Side chain swaps in a minibinder against a PemK/MazF family toxin

The chemical problem at this site is to cover a largely greasy surface while accommodating the acids at its edges. The target is a type II toxin-antitoxin system PemK/MazF family toxin from a Planctomycetota bacterium. It offers a loop with aromatic side chains and available backbone groups, a mostly hydrophobic strand and helix, and several carboxylates. All structures here are computed, and every verdict comes from a predicted interface score, with no affinity measured.

Target sequence: MYRRGDVVLVNYPFVTEAGVQQKLRPALVISDPNAPRRFPDDVMLAAITSQHVDHIMPNEVMVRAAAPDFPSTGLKVTSLVRLDFLMTVPSFLIRKAIGRLSPRQMTGVDECSKRSMGLK

Starting binder sequence: EVRVYPFPRDQVLFVFKFSGSSVEARIREAEEAGAEIARRIRNPKVRRLFREFVEETIREIRAGRRKPEALVVAIPREDQ

Predicted structure:
């Protein structure tokens, strides 16, 4: 069971005219495991990237490597959580949890999510 | 049943979790789910590549190189 705030690695194959590829990707769990849903094992994720950290957008939250709460995240470098890049997957696509965001970091995610979704 | 998820960057994710009690039952599930997904792929080139992906997946399962857990694939939405 994955909880809101877990940092996870996800893998899935992608097939296009260019061929088949797979990538292992970090993501933040943003769903509540106790919320009702059509498929009970579904998990909602926000993408995490280490690219463009010097050009942060309003819909993104920086997880700074220099911060004292960084080691608990399991991330290796300063990264962005993208609250405009959301996906739902069944939990078996999650390979493992590598850490968690701290309560302080999650407050930032909550604030950003409210703005991105138009919530008060 | 085959689950269908909207996915970012104009993709669709197809998921079928195997439930059969034997490897052979799960291979049959992979063949059936693969055929169902293939019918939803309108681009013939992507459909062919997907069928090849399913065939290779089954070969890996038969060879013991791959655990028979699920058939999972993302494709561009424009090819659905």
């Amino acid at each position: 069971m994955y909880r809101r705030g877990d940092v996870v690695l996800v893998n899935y194959p992608f097939v296009t005219e260019a061929g088949v590829q797979q990538k292992l990707r970090p993501a933040l769990v943003i769903s509540d495991p106790n919320a009702p849903r059509r498929f009970p094992d579904d998990v909602m994720l926000a993408a995490i990237t280490s690219q463009h950290v010097d050009h942060i957008m309003p819909n993104e939250v920086m997880v700074r490597a220099a911060a004292p709460d960084f080691p608990s995240t399991g991330l290796k470098v300063t990264s962005l959580v993208r609250l405009d890049f959301l996906m739902t997957v069944p939990s078996f696509l999650i390979r493992k949890a590598i850490g968690r965001l701290s309560p302080r970091q999650m407050t930032g995610v909550d604030e950003c999510s409210k703005r991105s979704m138009g919530l008060k | 049943e085959v689950r269908v998820y909207p996915f970012p960057r104009d993709q669709v994710l197809f998921v079928f979790k195997f439930s059969g009690s034997s490897v052979e039952a799960r291979i049959r599930e992979a063949e059936e789910a693969g055929a169902e997904i293939a019918r939803r792929i309108r681009n013939p080139k992507v459909r062919r590549l997907f069928r090849e992906f399913v065939e290779e997946t089954i070969r890996e399962i038969r060879a013991g190189r791959r655990k028979p857990e699920a058939l999972v694939v993302a494709i561009p939405r424009e090819d659905q």

The 80-residue binder meets the target with three strands and its second helix. Strand 1 lies against target F85 to P90 and reaches target F39, D41 and D42. Strands 2 and 3 share target Y12, F14 and F92, and strand 3 hydrogen bonds to the backbone of the target loop at P13 and V15. Helix 2 covers more of that loop, out to V20. Swaps always refer to binder residues, and each trial is made on and compared with the incumbent, the best design so far.

Trial 1 is I75V, which scores about level with the starting design. This strand 3 residue only grazes target F14 and V15, whether it is isoleucine or valine. Binder V72 loses its packing on target P13, at no evident cost. The missing carbon seems to do little at the interface, and the starting design remains the incumbent.

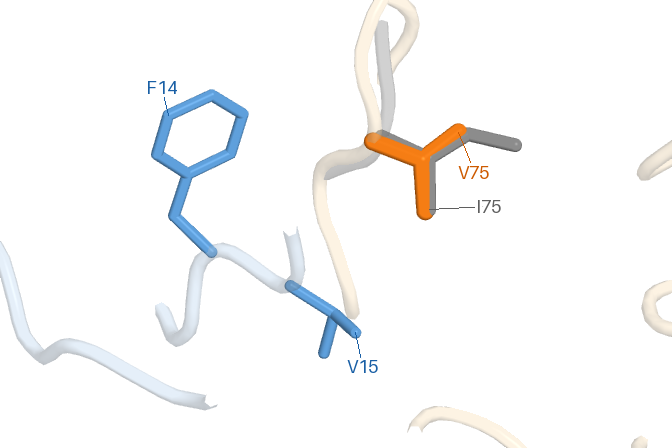
I75V beside target F14 and V15, with the old side chain in gray, the new one in orange and target residues in blue. These views use one predicted model apiece and draw its polar contacts as dashes; the description keeps to bonds found in a majority of the models.

Trial 2, L49W+E69K, leaves the score essentially unchanged. In helix 2, L49 packs against target E17. Tryptophan keeps that contact, extends to target G19 and hydrogen bonds to the backbone of target E17. Binder loop position 69 has no lasting target contact with either charge. The added contacts bring the pair no net gain, and neither swap is kept.

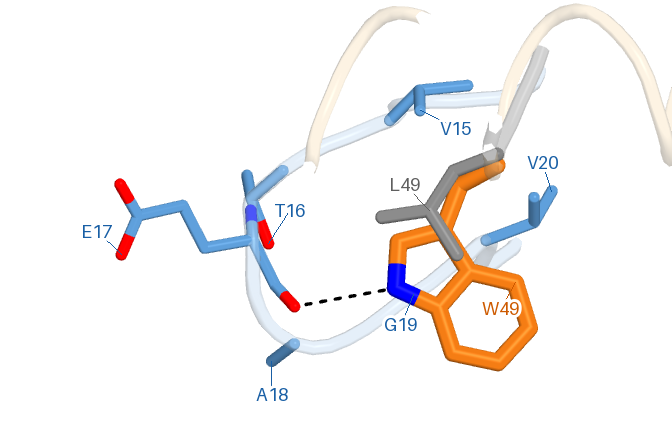
L49W with the target loop from V15 to V20.

Trial 3, L13Y+F50Q, is inferior by the score. In the incumbent, L13 on strand 2 rests on target Y12, while F50 in helix 2 just brushes target V15. The variant cannot be placed reliably on the target, so there are no new contacts to read. Tyrosine may crowd the interface, or glutamine may remove hydrophobic support within the binder, but the two effects cannot be separated. Both swaps are dropped.

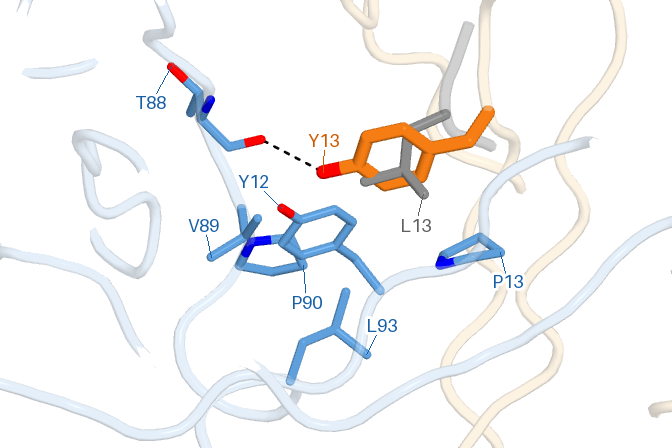
L13Y among target Y12, P13, T88, V89, P90 and L93.

Trial 4 makes K17R, and the score rates it superior. The strand 2 lysine packs on target F92. Arginine does too, and also forms a salt bridge with target D41. Its longer reach and flat, charged end plausibly suit a spot where an aromatic ring sits near a carboxylate. This design becomes the incumbent.

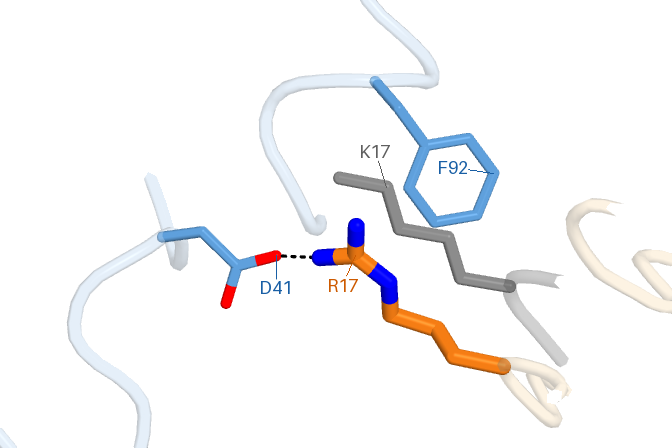
K17R with target D41 and F92.

Trial 5, V73Q, is far inferior by the score. V73 on strand 3 packs against target V15, and with glutamine no dependable binding arrangement emerges. Valine favors strand geometry and offers a compact nonpolar surface, so a flexible polar side chain may disturb both the packing and the neighboring backbone pairing. Valine stays.

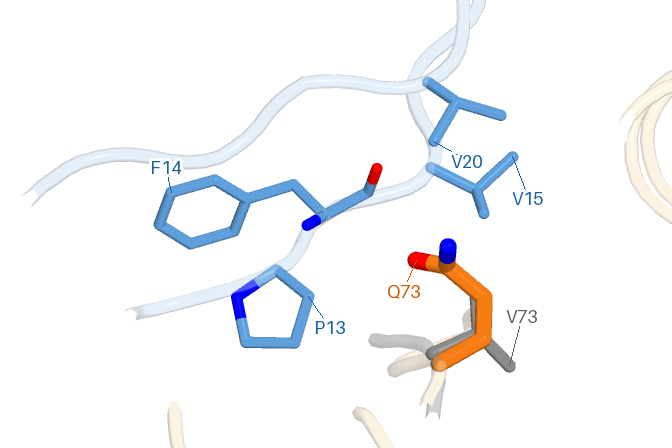
V73Q near target P13, F14, V15 and V20.

Trial 6 tests A74F, which scores as inferior. Like the alanine on strand 3, phenylalanine packs on target Y12 and F14 and keeps backbone hydrogen bonds to target P13 and V15. The binder shifts, however. Binder R3 leaves target F39 and D41, binder Y5 loses its hydrogen bond to target D42, and both now bond to the backbone of target T88, with Y5 also resting on target M87. Making room for the ring appears to pull strand 1 out of place, and the swap is discarded.

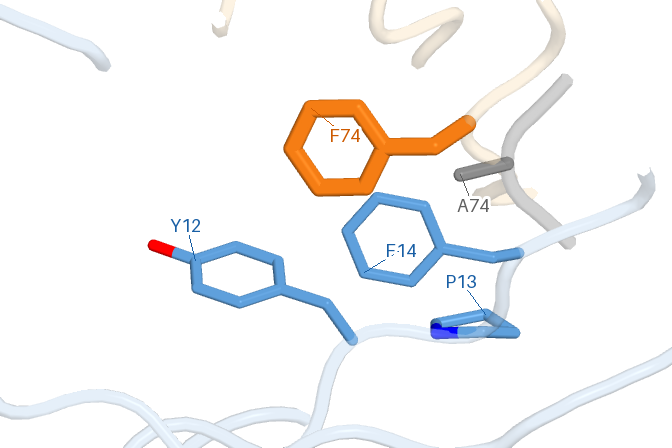
A74F against target Y12, P13 and F14.

In trial 7, V46Y ties with the incumbent, more or less. The helix 2 valine packs on target T16 and E17, whereas tyrosine packs on target V15 and E17 and hydrogen bonds to the latter. Binder K45 gains a salt bridge to target E17. Against that, binder N43 loses its hydrogen bond to the same glutamate, binder Q11 leaves target F14, and binder R17 loses its bridge to target D41. The gains and losses may simply cancel, and V46 is retained.

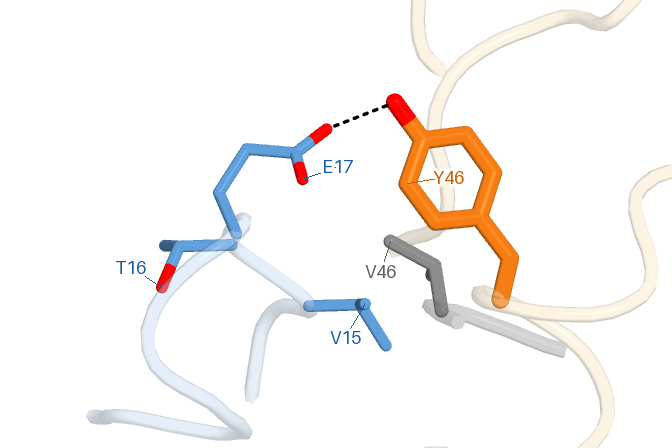
V46Y alongside target V15, T16 and E17.

Trial 8, R3K, makes no real difference to the score. R3 on strand 1 packs on target F39 and pairs with target D41, while lysine holds no consistent contact. Binder Y5 also comes away from target D42 and T88. The contacts do not explain why so much can go so cheaply, though the result suggests some tolerance at this edge. The incumbent keeps R3.

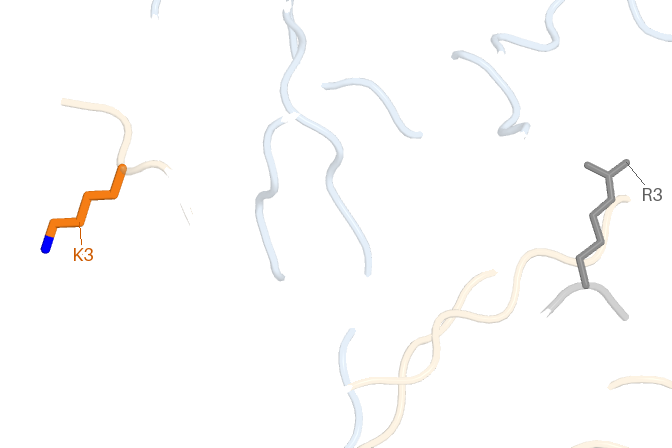
R3K, with the old binder overlaid on the new pose and no target residue near enough to draw.

Trial 9 combines F7V+V72L and is inferior by the score. F7 on strand 1 packs against target Y12, M87 and V89, but valine hardly reaches Y12. On strand 3, leucine keeps the contacts of V72 with target P13 and L93 and trades target F92 for Y12. Binder L13 also picks up packing on target Y12. Valine may be too short for its hydrophobic patch, although the change at 72 could contribute as well. Neither is carried forward.

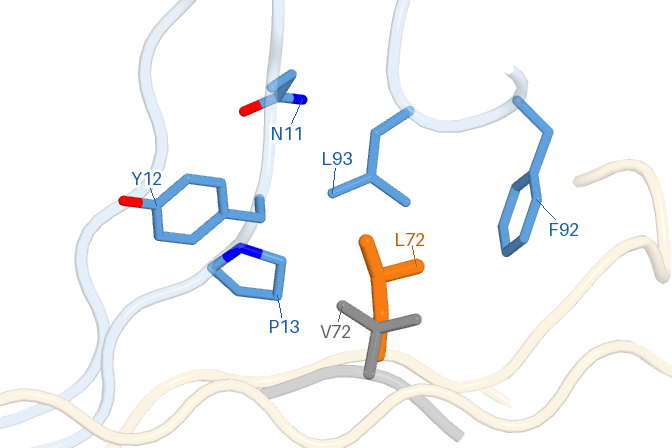
V72L amid target N11, Y12, P13, F92 and L93.

With V73D in trial 10, the design is far inferior by the score. As with glutamine, the prediction gives no trustworthy placement. Aspartate is a poor strand former and would put a charge where valine meets the nonpolar target V15. Since neutral glutamine fares similarly, the loss of a hydrophobic, strand-favoring residue is a likelier common cause than charge alone. The swap is rejected.

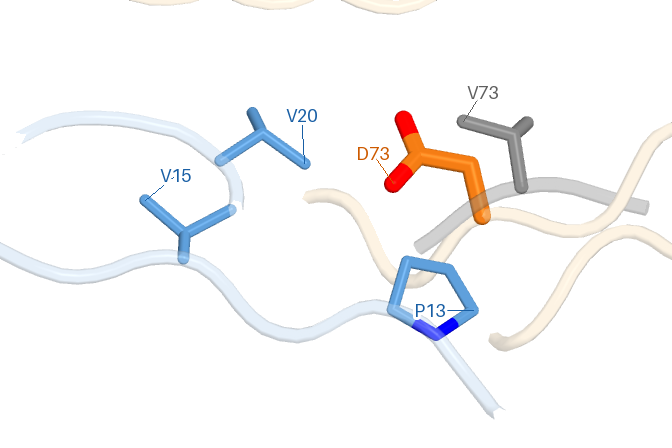
V73D near target P13, V15 and V20.

Trial 11, R17T, comes out inferior on the score. Threonine makes no salt bridge to target D41 and only skims target F92, where arginine engages both. Binder P76 also loses its packing on target F14. Together with the lysine comparison, this suggests that position 17 benefits from length as well as a well-placed positive charge. Arginine remains.

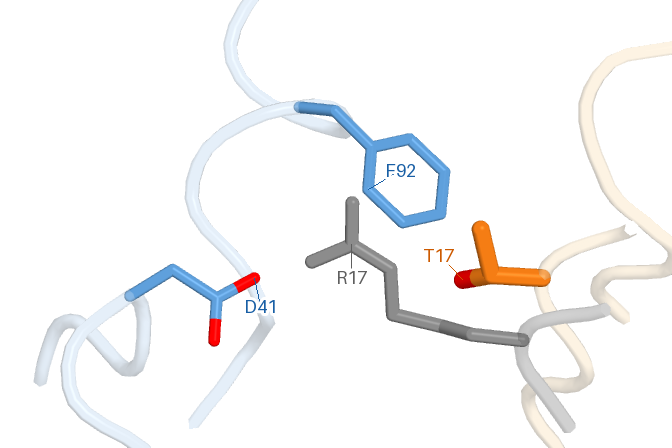
R17T with target D41 and F92.

Trial 12 is Y5R+R9P, inferior to the incumbent by the score. Y5 on strand 1 hydrogen bonds to target D42 and packs on it and on target T88 and P90, but arginine instead lies against target R25. In the following binder loop, R9 packs on target F85, while proline has only glancing contact with target Q51, R82 and F85. The binder moves: its F7 leaves target V89 for R25 and A47, its P8 meets target R25, and its R3 loses target F39 and D41. Strand 1 seems to have slid off its seat, though neither swap can be blamed individually. Both are set aside.

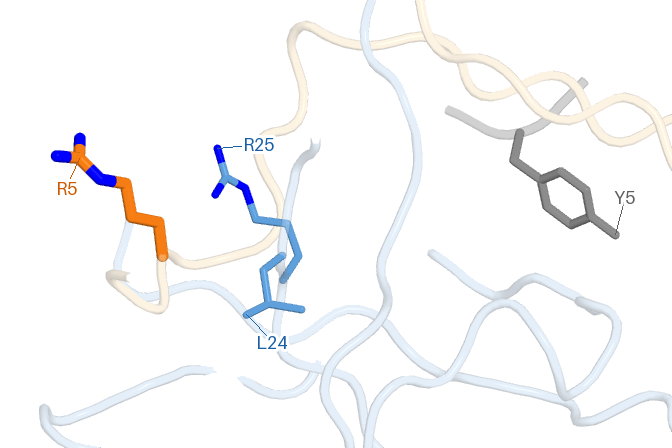
Y5R near target L24 and R25, with the old binder overlaid on the new pose.

For trial 13, F53A, the score is far inferior. F53 projects from helix 2 onto target P13 and V20, and with alanine the complex is no longer predicted with confidence. Aromatic rings pack well against proline and valine, and a methyl group probably leaves that surface uncovered. The ring may also support the binder's own fold. Phenylalanine is kept.

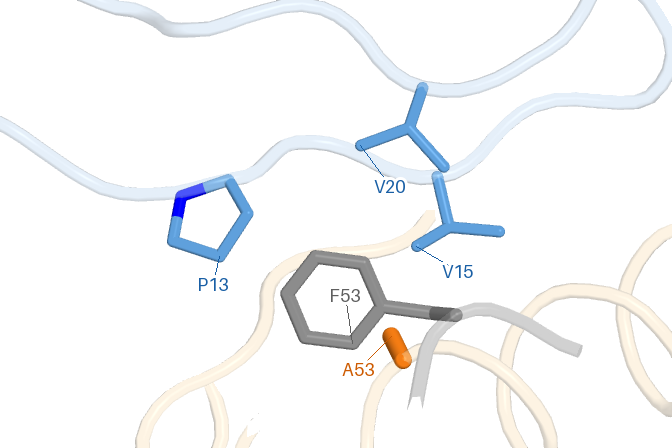
F53A facing target P13, V15 and V20.

Trial 14, F7L, proves far superior by the score. Leucine holds on to target Y12 and M87 but gives up the ring's contact with target V89. Binder Y5 now packs on target V89, and binder L13 packs on target Y12. Leucine may be long enough to reach the patch, which valine scarcely does in trial 9, while leaving its neighbors more room than phenylalanine. These modest contact changes only partly explain so large a gain. F7L joins K17R in the incumbent.

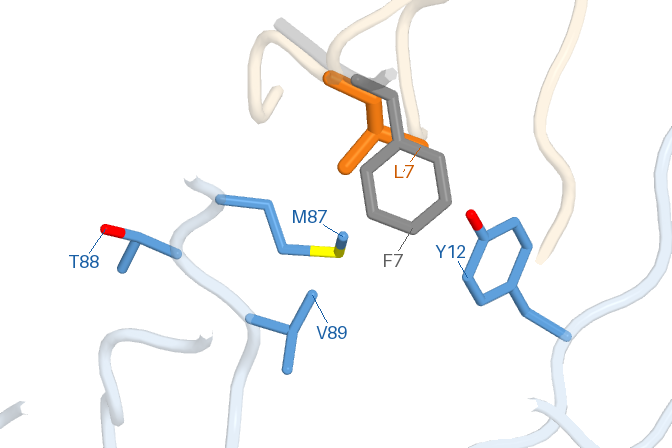
F7L against target Y12, M87, T88 and V89.

Trial 15 pairs R3K+A74P and scores as far inferior. No reliable complex is obtained, so the contacts of R3 with target F39 and D41, and of A74 with the target loop, have nothing to be compared with. Proline lacks the amide hydrogen needed to donate a backbone hydrogen bond, and it distorts strands. Because R3K alone is neutral on an earlier incumbent, A74P is the likelier cause, though it is not tested by itself. Both are dropped.

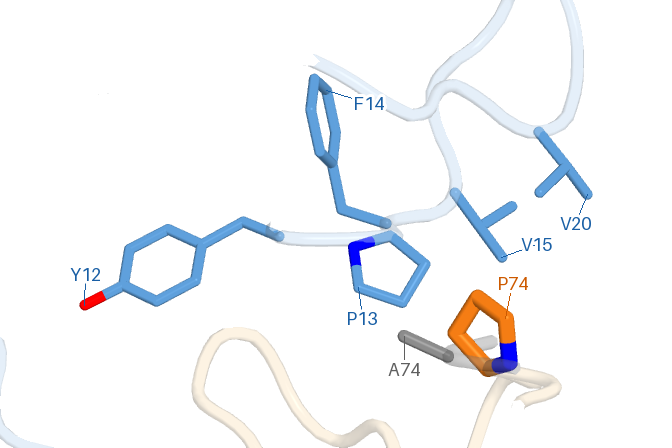
A74P beside target Y12, P13, F14, V15 and V20.

Trial 16, A74V, is far inferior by the score. Valine preserves the packing on target Y12 and F14 and the backbone bonds to target P13 and V15. Binder L13 gains target V89 and L93, and binder V46 gains target V15, but binder L7 and P8 both lose target M87, and binder P76 loses target F14. As with phenylalanine, extra bulk here appears to unsettle strand 1. Size alone cannot explain the severity, so branching close to the backbone may matter too. Alanine stays.

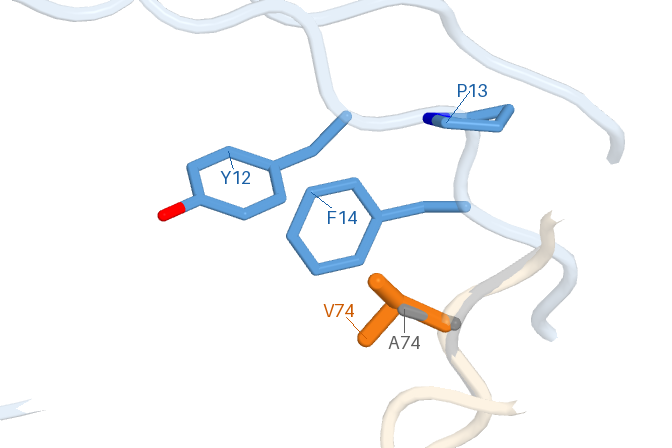
A74V against target Y12, P13 and F14.

Trial 17 introduces F53Y+P76Q, and the pair is superior by the score. Tyrosine retains the aromatic packing on target P13 and V20. On strand 3, glutamine keeps the proline's contact with target F14 but not with T16, and binder V46 gains packing on target V15. Glutamine may relax the strand, or the tyrosine hydroxyl may suit a partly exposed edge, but no new hydrogen bond to the target appears and neither swap can claim the gain alone. Both enter the incumbent.

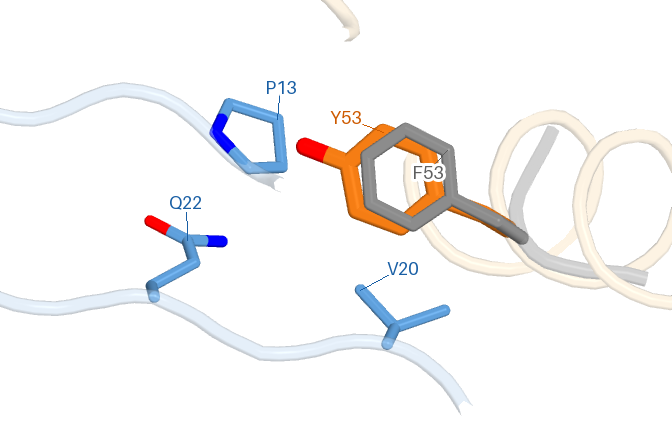
F53Y with target P13, V20 and Q22.

In trial 18, L49F is about even with the incumbent on the score. Phenylalanine extends the leucine's packing on target E17 to target A18 and G19. As with tryptophan earlier, covering more of this stretch of loop brings no clear return, perhaps because it offers little hydrophobic surface to bury. Leucine is retained.

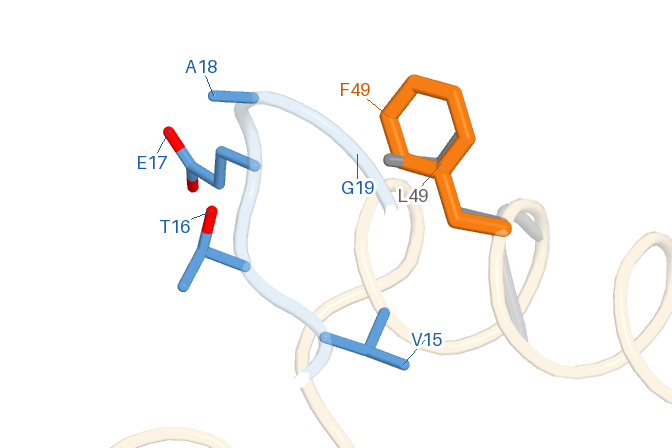
L49F along the target loop from V15 to G19.

The best design overall is the incumbent from trial 17, carrying F7L+K17R+F53Y+P76Q. It is far superior to the starting design by the score, and its interface is predicted with confidence.

Final binder sequence: EVRVYPLPRDQVLFVFRFSGSSVEARIREAEEAGAEIARRIRNPKVRRLFREYVEETIREIRAGRRKPEALVVAIQREDQ

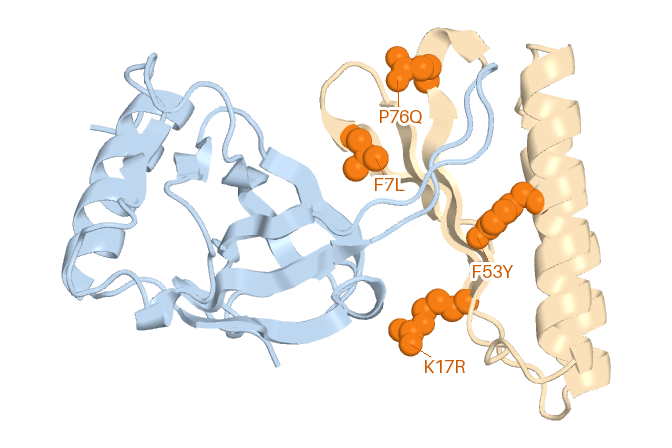
The whole final complex, with the target in pale blue, the binder in pale orange and the side chains that differ from the start as orange spheres.

For this target, the predictions favor a binder strand paired with the target backbone at P13 and V15, with a small alanine at binder position 74 and a nonpolar, strand-favoring valine at 73. Around that core they favor an aromatic ring at binder 53 over target P13 and V20, leucine at binder 7 against target Y12 and M87, and arginine at binder 17 between target F92 and D41. Tyrosine at 53 and glutamine at 76 are supported only as a pair. Binder Y5, L13 and V72 complete the modelled cover of target Y12 and V89 to L93, and the case for keeping them rests on combined swaps.

The predictions argue against added bulk at binder 74, and probably proline there too, against polar or charged residues at 73, and against short side chains at 17, 53 and probably 7. Binder positions 3, 46, 49 and 75 tolerate the swaps tried, but extra contacts around target E17 yield no computed advantage.